# Mutating a nanobody against an Immunity protein 63 domain-containing protein

The nanobody covers a patch of helices and loops on its target, an Immunity protein 63 domain-containing protein. This surface mixes hydrophobic side chains with acidic and basic ones.

Target sequence: MNVQEETFRGFANPVDPSPAELRSWAYQPDSVPLTSMPQDWDLLVAGDHLVATLFELAMDPACPARRFALHCLYIYAADGIRTNFRAHPKRRFRKLVEQAERVGDELMRNWAHNSRVLLARPDLFVYRDWCEGGLVRENRRL

Starting nanobody: EVQLVESGGGLVQAGGSLRLSCVASGIEVEFHVMAWYRQPPGNERDWVATIKLDITWYADSVKGRFTVSRDNAKNTLYLQMNSLEPEDTATYYCWDYNTRIWGQGTLVTVSS

Predicted complex (target, then binder):
């Protein structure tokens, strides 16, 4: 029994994927196209239970779904800021930022830099601009 | 410390409606990823609906008939169930993704 018509291939329940299922998909995303995932799947996946896996994927330049994982890390940061870190611990987010600064490539160091700006000035946060590229109000023309 | 208590189940005729409640303590439902699951008699638990902040997801079998919502002031998660069918007969459970805690369940029986 390899495939169920009511489930996405490789996911027992796509709205509650395991770290192993997400990782397996991320290295072969053509097996289940992103367009076939539940609507707003990025918002669902970007949570504390998967953030370690998302970070691992975003740190790997060879990961085919790297851009998706990075997008989820921006969402993770956004959920932290807009809930005053009641959605997930501030310390965990800071540790990921520090790791990206220390050992990340340019893409991950940029995420870390943008996250530092957001932490220092949460009043500049605009959800759509942030989740689409890490932009805050000061990064825009007045 | 974390406790989820479901209520609102009962016997209803096909085509009817019920609203289930899940009152939480020890967490803030506003900021947690919360879900409803159901267990039909003699079967495994099936996912029904999930809510994260303002975003909701539904199983195909309930889409358009069920609505998950919450009242943050009452720290309560709801499941509004309309156009009920006998296949909706199950014990309904509230689930918190963040703490991995289940409620004790509330039985819904839909008669034809």
């Amino acid at each position: 029994m390899n495939v169920q018509e009511e489930t996405f291939r490789g996911f027992a329940n796509p709205v509650d994927p395991s770290p192993a299922e997400l990782r397996s998909w991320a290295y072969q995303p053509d097996s289940v196209p992103l367009t076939s995932m539940p609507q707003d799947w990025d918002l669902l996946v970007a949570g504390d239970h998967l953030v370690a896996t998302l970070f691992e994927l975003a740190m790997d330049p060879a990961c085919p779904a790297r851009r998706f994982a990075l997008h989820c890390l921006y969402i993770y940061a956004a959920d932290g800021i807009r809930t005053n870190f009641r959605a997930h611990p501030k310390r965990r987010f800071r540790k990921l930022v520090e790791q990206a600064e220390r050992v990340g490539d340019e893409l991950m160091r940029n995420w870390a830099h943008n996250s530092r700006v957001l932490l220092a000035r949460p009043d500049l946060f605009v959800y759509r601009d942030w989740c689409e590229g890490g932009l805050v109000r000061e990064n825009r023309r007045l | 410390e974390v406790q989820l208590v479901e209520s609102g189940g009962g016997l209803v005729q096909a085509g009817g409606s019920l609203r289930l409640s899940c009152v939480a303590s020890g967490i803030e439902v506003e900021f947690h990823v919360m879900a409803w699951y159901r267990q039909p008699p003699g079967n495994e638990r099936d996912w029904v609906a999930t809510i994260k902040l303002d975003i909701t997801w539904y199983a195909d079998s309930v889409k358009g008939r069920f609505t998950v919502s919450r009242d943050n002031a009452k720290n309560t998660l709801y499941l509004q169930m309309n156009s009920l069918e006998p296949e909706d007969t199950a014990t309904y459970y509230c689930w918190d993704y963040n703490t991995r805690i289940w409620g004790q369940g509330t039985l819904v029986t839909v008669s034809s």

All structures and binding effects here are computed rather than measured, and may be mistaken. Residues are numbered sequentially along each chain, without an antibody numbering scheme. Each round makes one mutation in the parent, the best binder so far.

## Round 1

What does leucine 53 to proline do to binding?

Prediction: It weakens binding greatly. In the binder's CDR2 loop, Leu53 rests against target Arg82 and Thr83. With proline, no reliable placement emerges, perhaps because its ring distorts the loop.

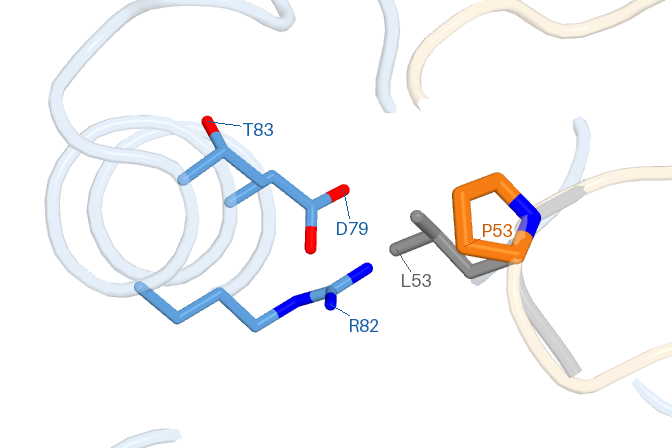
Leucine 53 to proline, with the old side chain gray, the new one orange, and target Asp79, Arg82 and Thr83 blue. Dashes in these pictures mark polar contacts in a single prediction; only those that persist from model to model count as bonds in the text.

## Round 2

Which way does binding move with lysine 52 to serine?

Prediction: Sharply downward. Lys52 in CDR2 forms a salt bridge with target Asp79 and hydrogen bonds to the target backbone at Leu43 and Ala46. Short, neutral serine probably cannot replace these links, and the binder's position becomes uncertain.

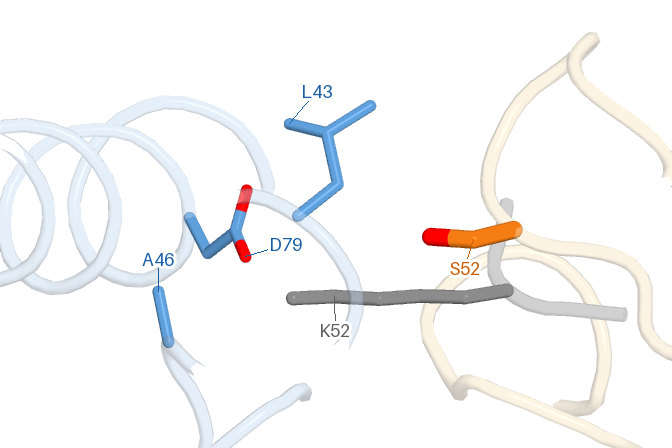
Lysine 52 to serine, with target Leu43, Ala46 and Asp79.

## Round 3

Is binding gained or reduced with lysine 52 to tyrosine?

Prediction: Reduced. Tyrosine only grazes target Leu43, Asp79 and Ala87. New contacts elsewhere do not compensate, suggesting that bulk is no substitute for lysine's charged tip.

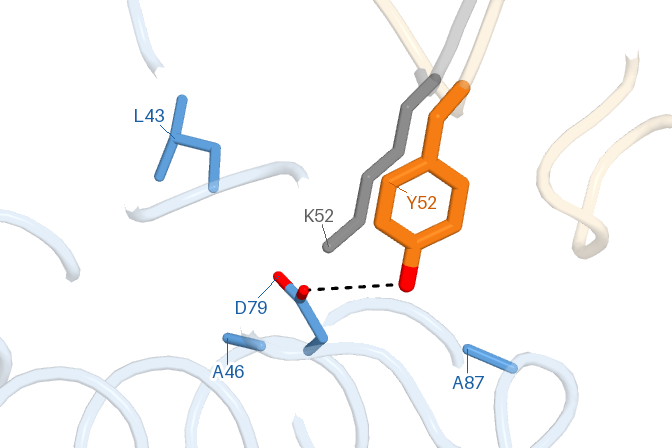
Lysine 52 to tyrosine, with target Leu43, Ala46, Asp79 and Ala87.

## Round 4

Would the isoleucine 55 to tyrosine variant bind better or worse than the parent?

Prediction: Better. Both side chains at this CDR2 position lie against target Leu43, but the broad aromatic ring may cover it more effectively. Tyr55 is carried forward.

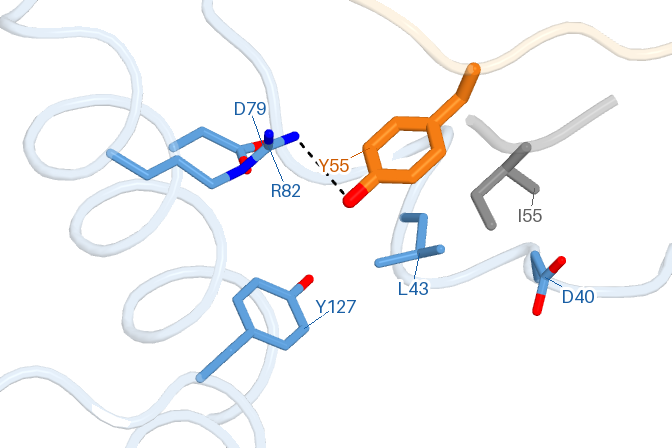
Isoleucine 55 to tyrosine, with target Asp40, Leu43, Asp79, Arg82 and Tyr127.

## Round 5

Would you expect glutamate 30 to tryptophan to help the binder engage?

Prediction: No, engagement seems unaffected. Glu30 in CDR1 only brushes target Arg86, and tryptophan finds no lasting partner. The parent keeps glutamate.

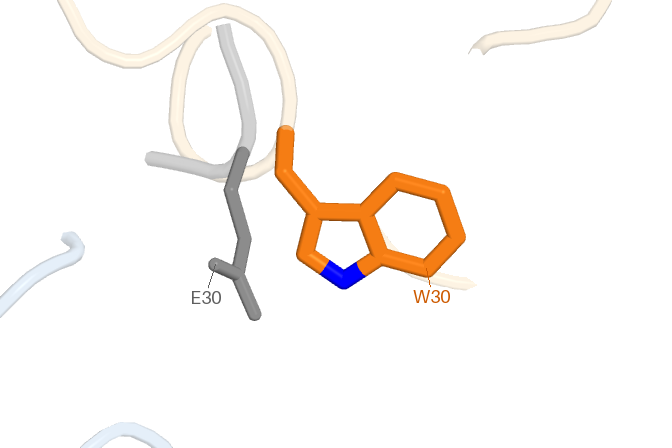
Glutamate 30 to tryptophan, with the old binder overlaid on the new pose and no target residue near enough to draw.

## Round 6

What does tyrosine 97 to methionine do to binding?

Prediction: It strengthens binding. This CDR3 position gives up its packing and backbone hydrogen bond with target Val15 but still touches Asp16 and His49. The contacts alone do not explain the gain, though flexible methionine may fit more comfortably. Met97 is kept.

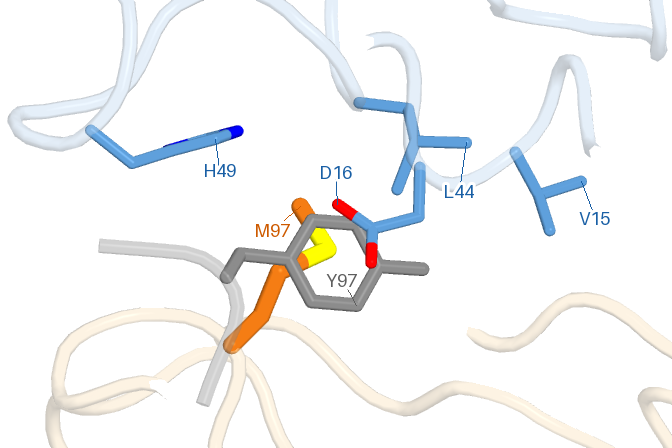
Tyrosine 97 to methionine, with target Val15, Asp16, Leu44 and His49.

## Round 7

In which direction does threonine 50 to serine move binding?

Prediction: Downward. Thr50 in CDR2 makes light contact with target Leu44, which serine does not sustain. Threonine's extra methyl group may fill a small gap or support the loop.

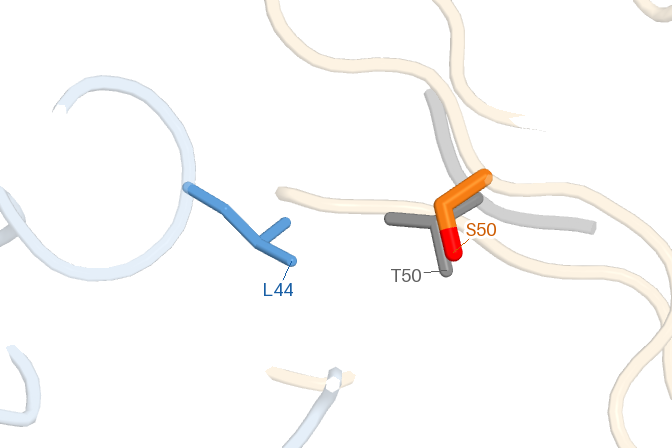
Threonine 50 to serine, with target Leu44.

## Round 8

Is binding gained or reduced with phenylalanine 31 to threonine?

Prediction: Neither; it is about the same. The smaller CDR1 residue still touches target Ala87 but loses Thr83 and Arg86. New contacts, including a salt bridge from binder Glu30 to target Arg86, may offset the loss. The mutation is not kept.

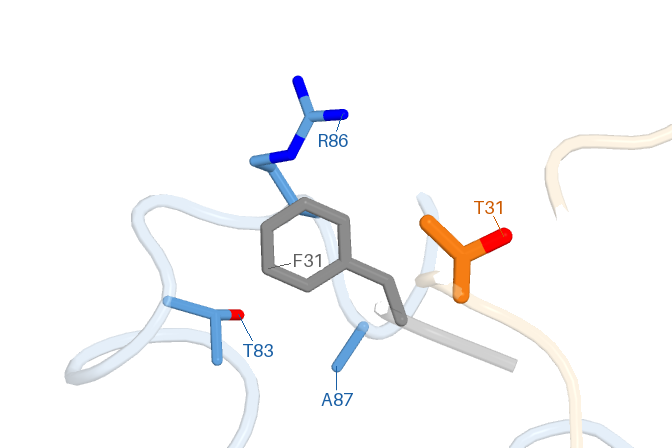
Phenylalanine 31 to threonine, with target Thr83, Arg86 and Ala87.

## Round 9

Would the tyrosine 55 to glycine variant bind better or worse than the parent?

Prediction: Worse. Contact with target Leu43 disappears here, and binder Trp57 loses its packing against target Asp40. The ring may therefore support its neighbour as well as covering the leucine.

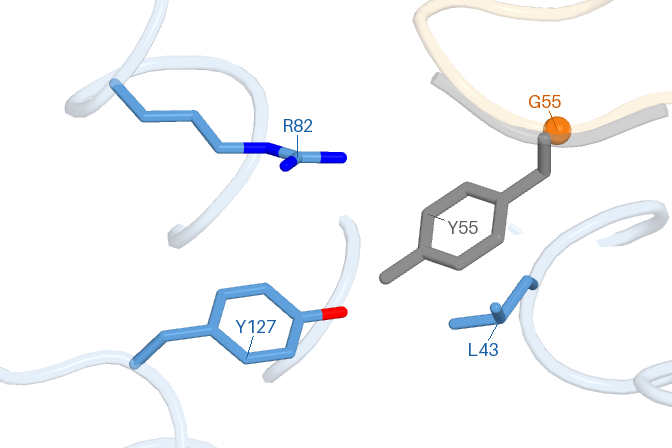
Tyrosine 55 to glycine, with target Leu43, Arg82 and Tyr127.

## Round 10

Should phenylalanine 31 to proline help the binder engage?

Prediction: Yes, it should help. Like threonine, proline retains only target Ala87 and lets binder Glu30 pair with target Arg86, so that salt bridge alone cannot explain the gain. Here Glu30 also packs against the arginine, and binder Val33 reaches target His49. Proline may hold CDR1 in a favorable shape, and it joins the parent.

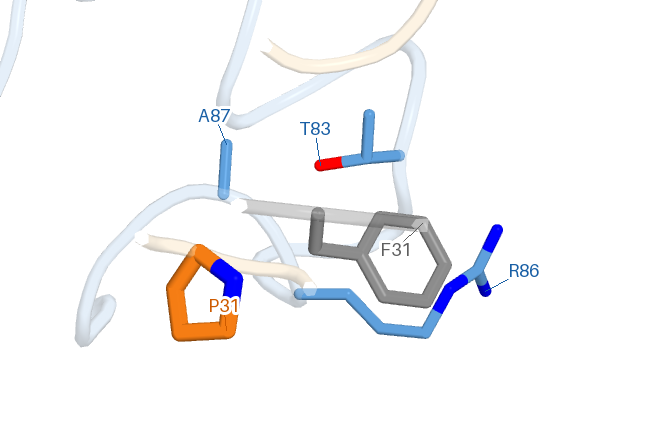
Phenylalanine 31 to proline, with target Thr83, Arg86 and Ala87.

## Round 11

What does tyrosine 55 to valine do to binding?

Prediction: It weakens binding greatly. In the current parent, Tyr55 touches target Leu43 and also hydrogen bonds to target Tyr127. Valine keeps only the leucine contact. Packing against target Leu44, His49 and Arg86 by binder Lys52, Val33 and Glu30 is also lost, suggesting a wider disturbance.

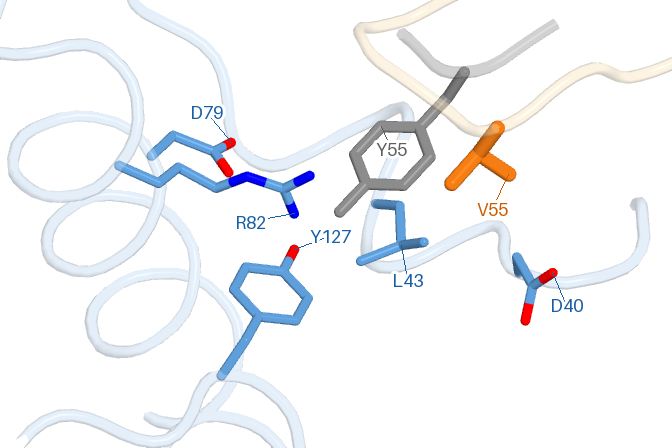
Tyrosine 55 to valine, with target Asp40, Leu43, Asp79, Arg82 and Tyr127.

## Round 12

Which way does binding move with tyrosine 55 to proline?

Prediction: Downward. Proline still meets target Leu43 but has neither an aromatic face nor a bond to target Tyr127. Merely touching the leucine appears insufficient.

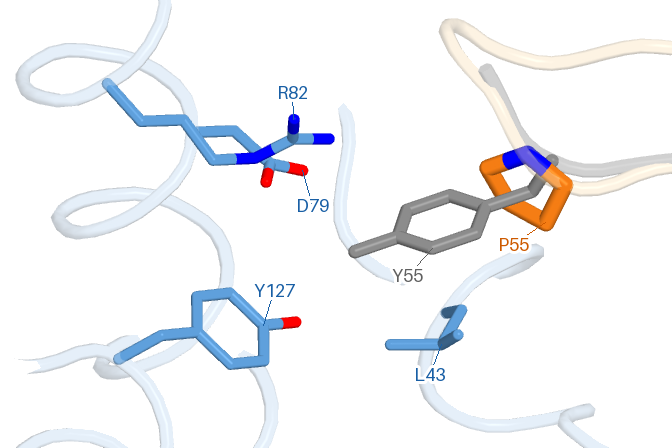
Tyrosine 55 to proline, with target Leu43, Asp79, Arg82 and Tyr127.

## Round 13

Is binding gained or reduced with asparagine 98 to alanine?

Prediction: Greatly reduced. Both residues at this CDR3 position sit against target His49, so the contacts leave the drop unexplained. The asparagine amide may help shape the loop.

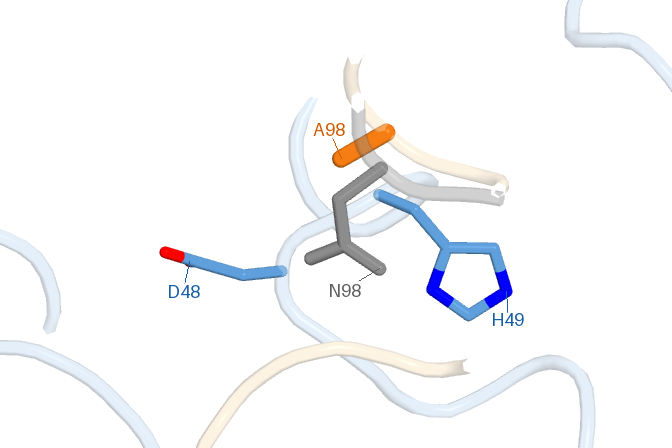
Asparagine 98 to alanine, with target Asp48 and His49.

## Round 14

Would the leucine 53 to glutamine variant bind better or worse than the parent?

Prediction: Far worse. Binder Leu53 now nestles among target Asp79, Thr83 and Ala87. Glutamine lies against target Arg82 instead, and the binder shifts, trading several other contacts. A polar amide seems poorly suited to leucine's niche.

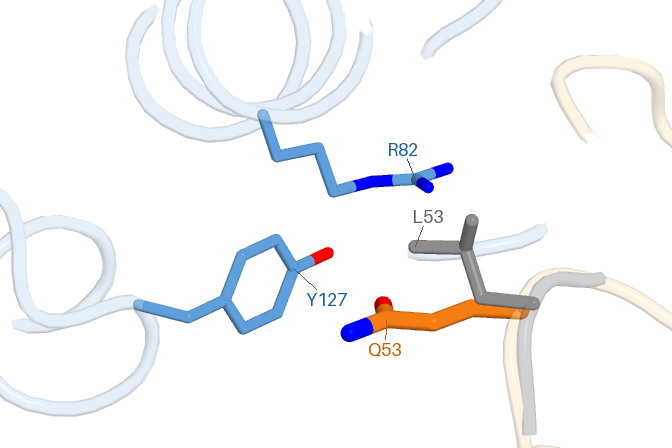
Leucine 53 to glutamine, with target Arg82 and Tyr127 and the old binder overlaid on the new pose.

## Round 15

Would you expect arginine 100 to serine to help the binder engage?

Prediction: No, it should hinder engagement severely. Arg100 in CDR3 forms a salt bridge with target Asp16. Serine makes no stable contact, probably because it lacks both reach and charge.

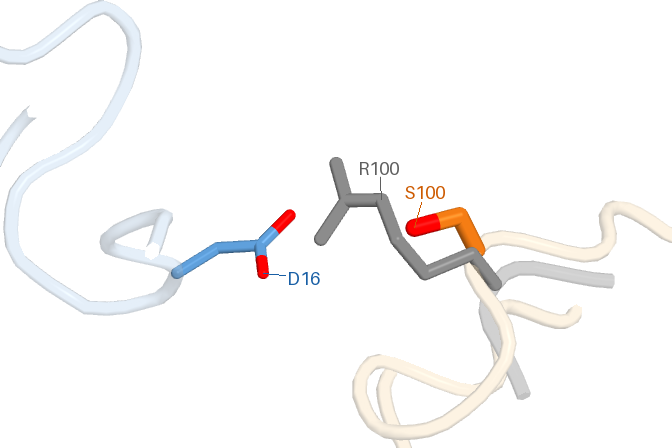
Arginine 100 to serine, with target Asp16.

## Round 16

What does tyrosine 55 to tryptophan do to binding?

Prediction: Nothing notable; binding holds steady. Tryptophan covers target Leu43 without bonding to target Tyr127, suggesting that a large aromatic ring matters more than that hydrogen bond. The parent keeps tyrosine.

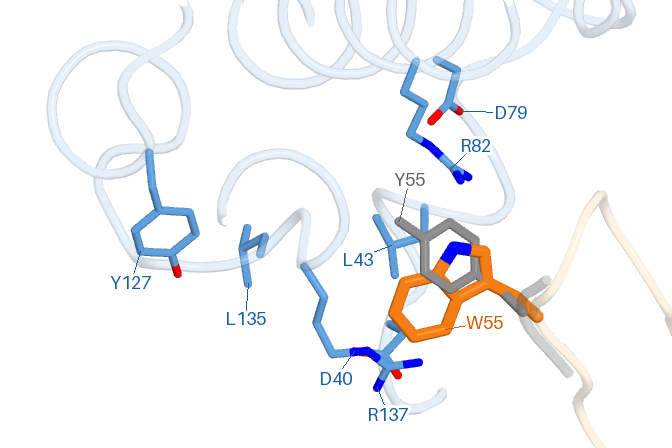
Tyrosine 55 to tryptophan, with target residues including Leu43, Tyr127, Leu135 and Arg137.

## Round 17

In which direction does leucine 53 to asparagine move binding?

Prediction: Steeply downward. Like glutamine, asparagine leaves target Asp79, Thr83 and Ala87 for Arg82 as the binder shifts. Two amides of different lengths behave alike, pointing to polarity as the likely problem.

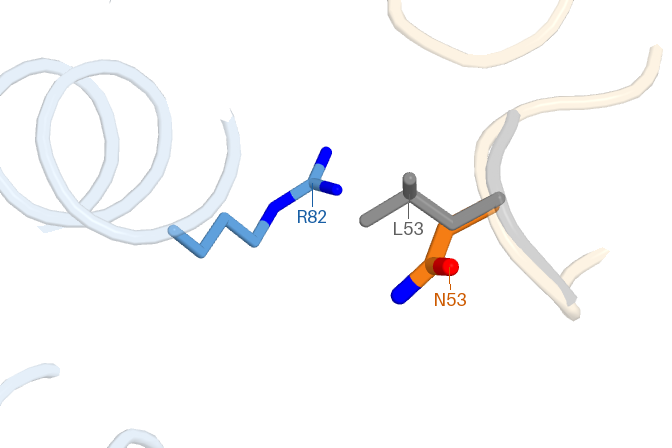
Leucine 53 to asparagine, with target Arg82 and the old binder overlaid on the new pose.

## Round 18

Is binding gained or reduced with arginine 100 to glutamate?

Prediction: Greatly reduced. Target Asp16 loses both the salt bridge and its hydrogen bond from binder Trp95. Like charges may repel, but serine's result suggests that losing arginine is already costly.

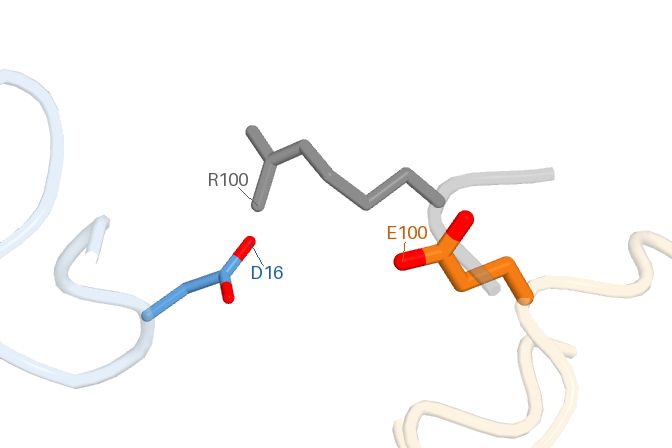
Arginine 100 to glutamate, with target Asp16.

## What this target wants from a binder

The best design combines isoleucine 55 to tyrosine, tyrosine 97 to methionine and phenylalanine 31 to proline. It is predicted to bind far better than the starting nanobody, with a confidently modelled interface.

Final nanobody: EVQLVESGGGLVQAGGSLRLSCVASGIEVEPHVMAWYRQPPGNERDWVATIKLDYTWYADSVKGRFTVSRDNAKNTLYLQMNSLEPEDTATYYCWDMNTRIWGQGTLVTVSS

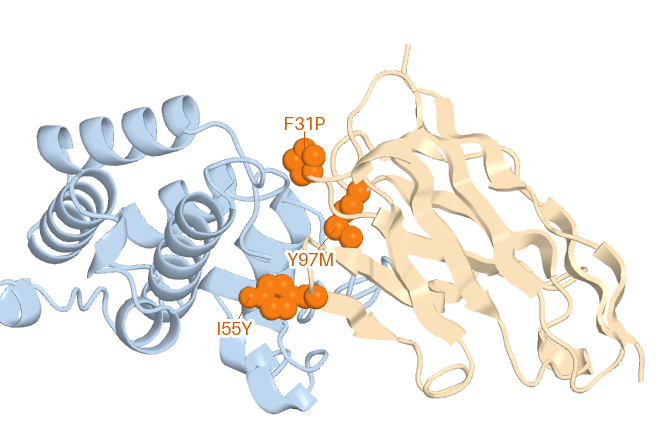
The final complex, with the target pale blue, the binder pale orange and the mutated side chains as orange spheres.

In the binder's CDR2, the predictions favor positively charged Lys52 to link target Asp79 with the nearby backbone, hydrophobic Leu53 beside target Thr83 and Ala87, and a large aromatic residue at 55 over target Leu43. Threonine is preferred to serine at 50. Binder Trp57 also covers target Leu43 and Leu44, although no round tests it.

In CDR3, they favor Arg100 opposite target Asp16, with flexible Met97 and polar Asn98 against target His49. In CDR1, they favor proline at 31, with neighbouring Glu30 pairing with target Arg86.

The binder changes predicted to be worth avoiding are removing the positive charge at 52 or 100, placing an amide or proline at 53, using a smaller, nonaromatic residue at 55, and trimming Asn98 to alanine.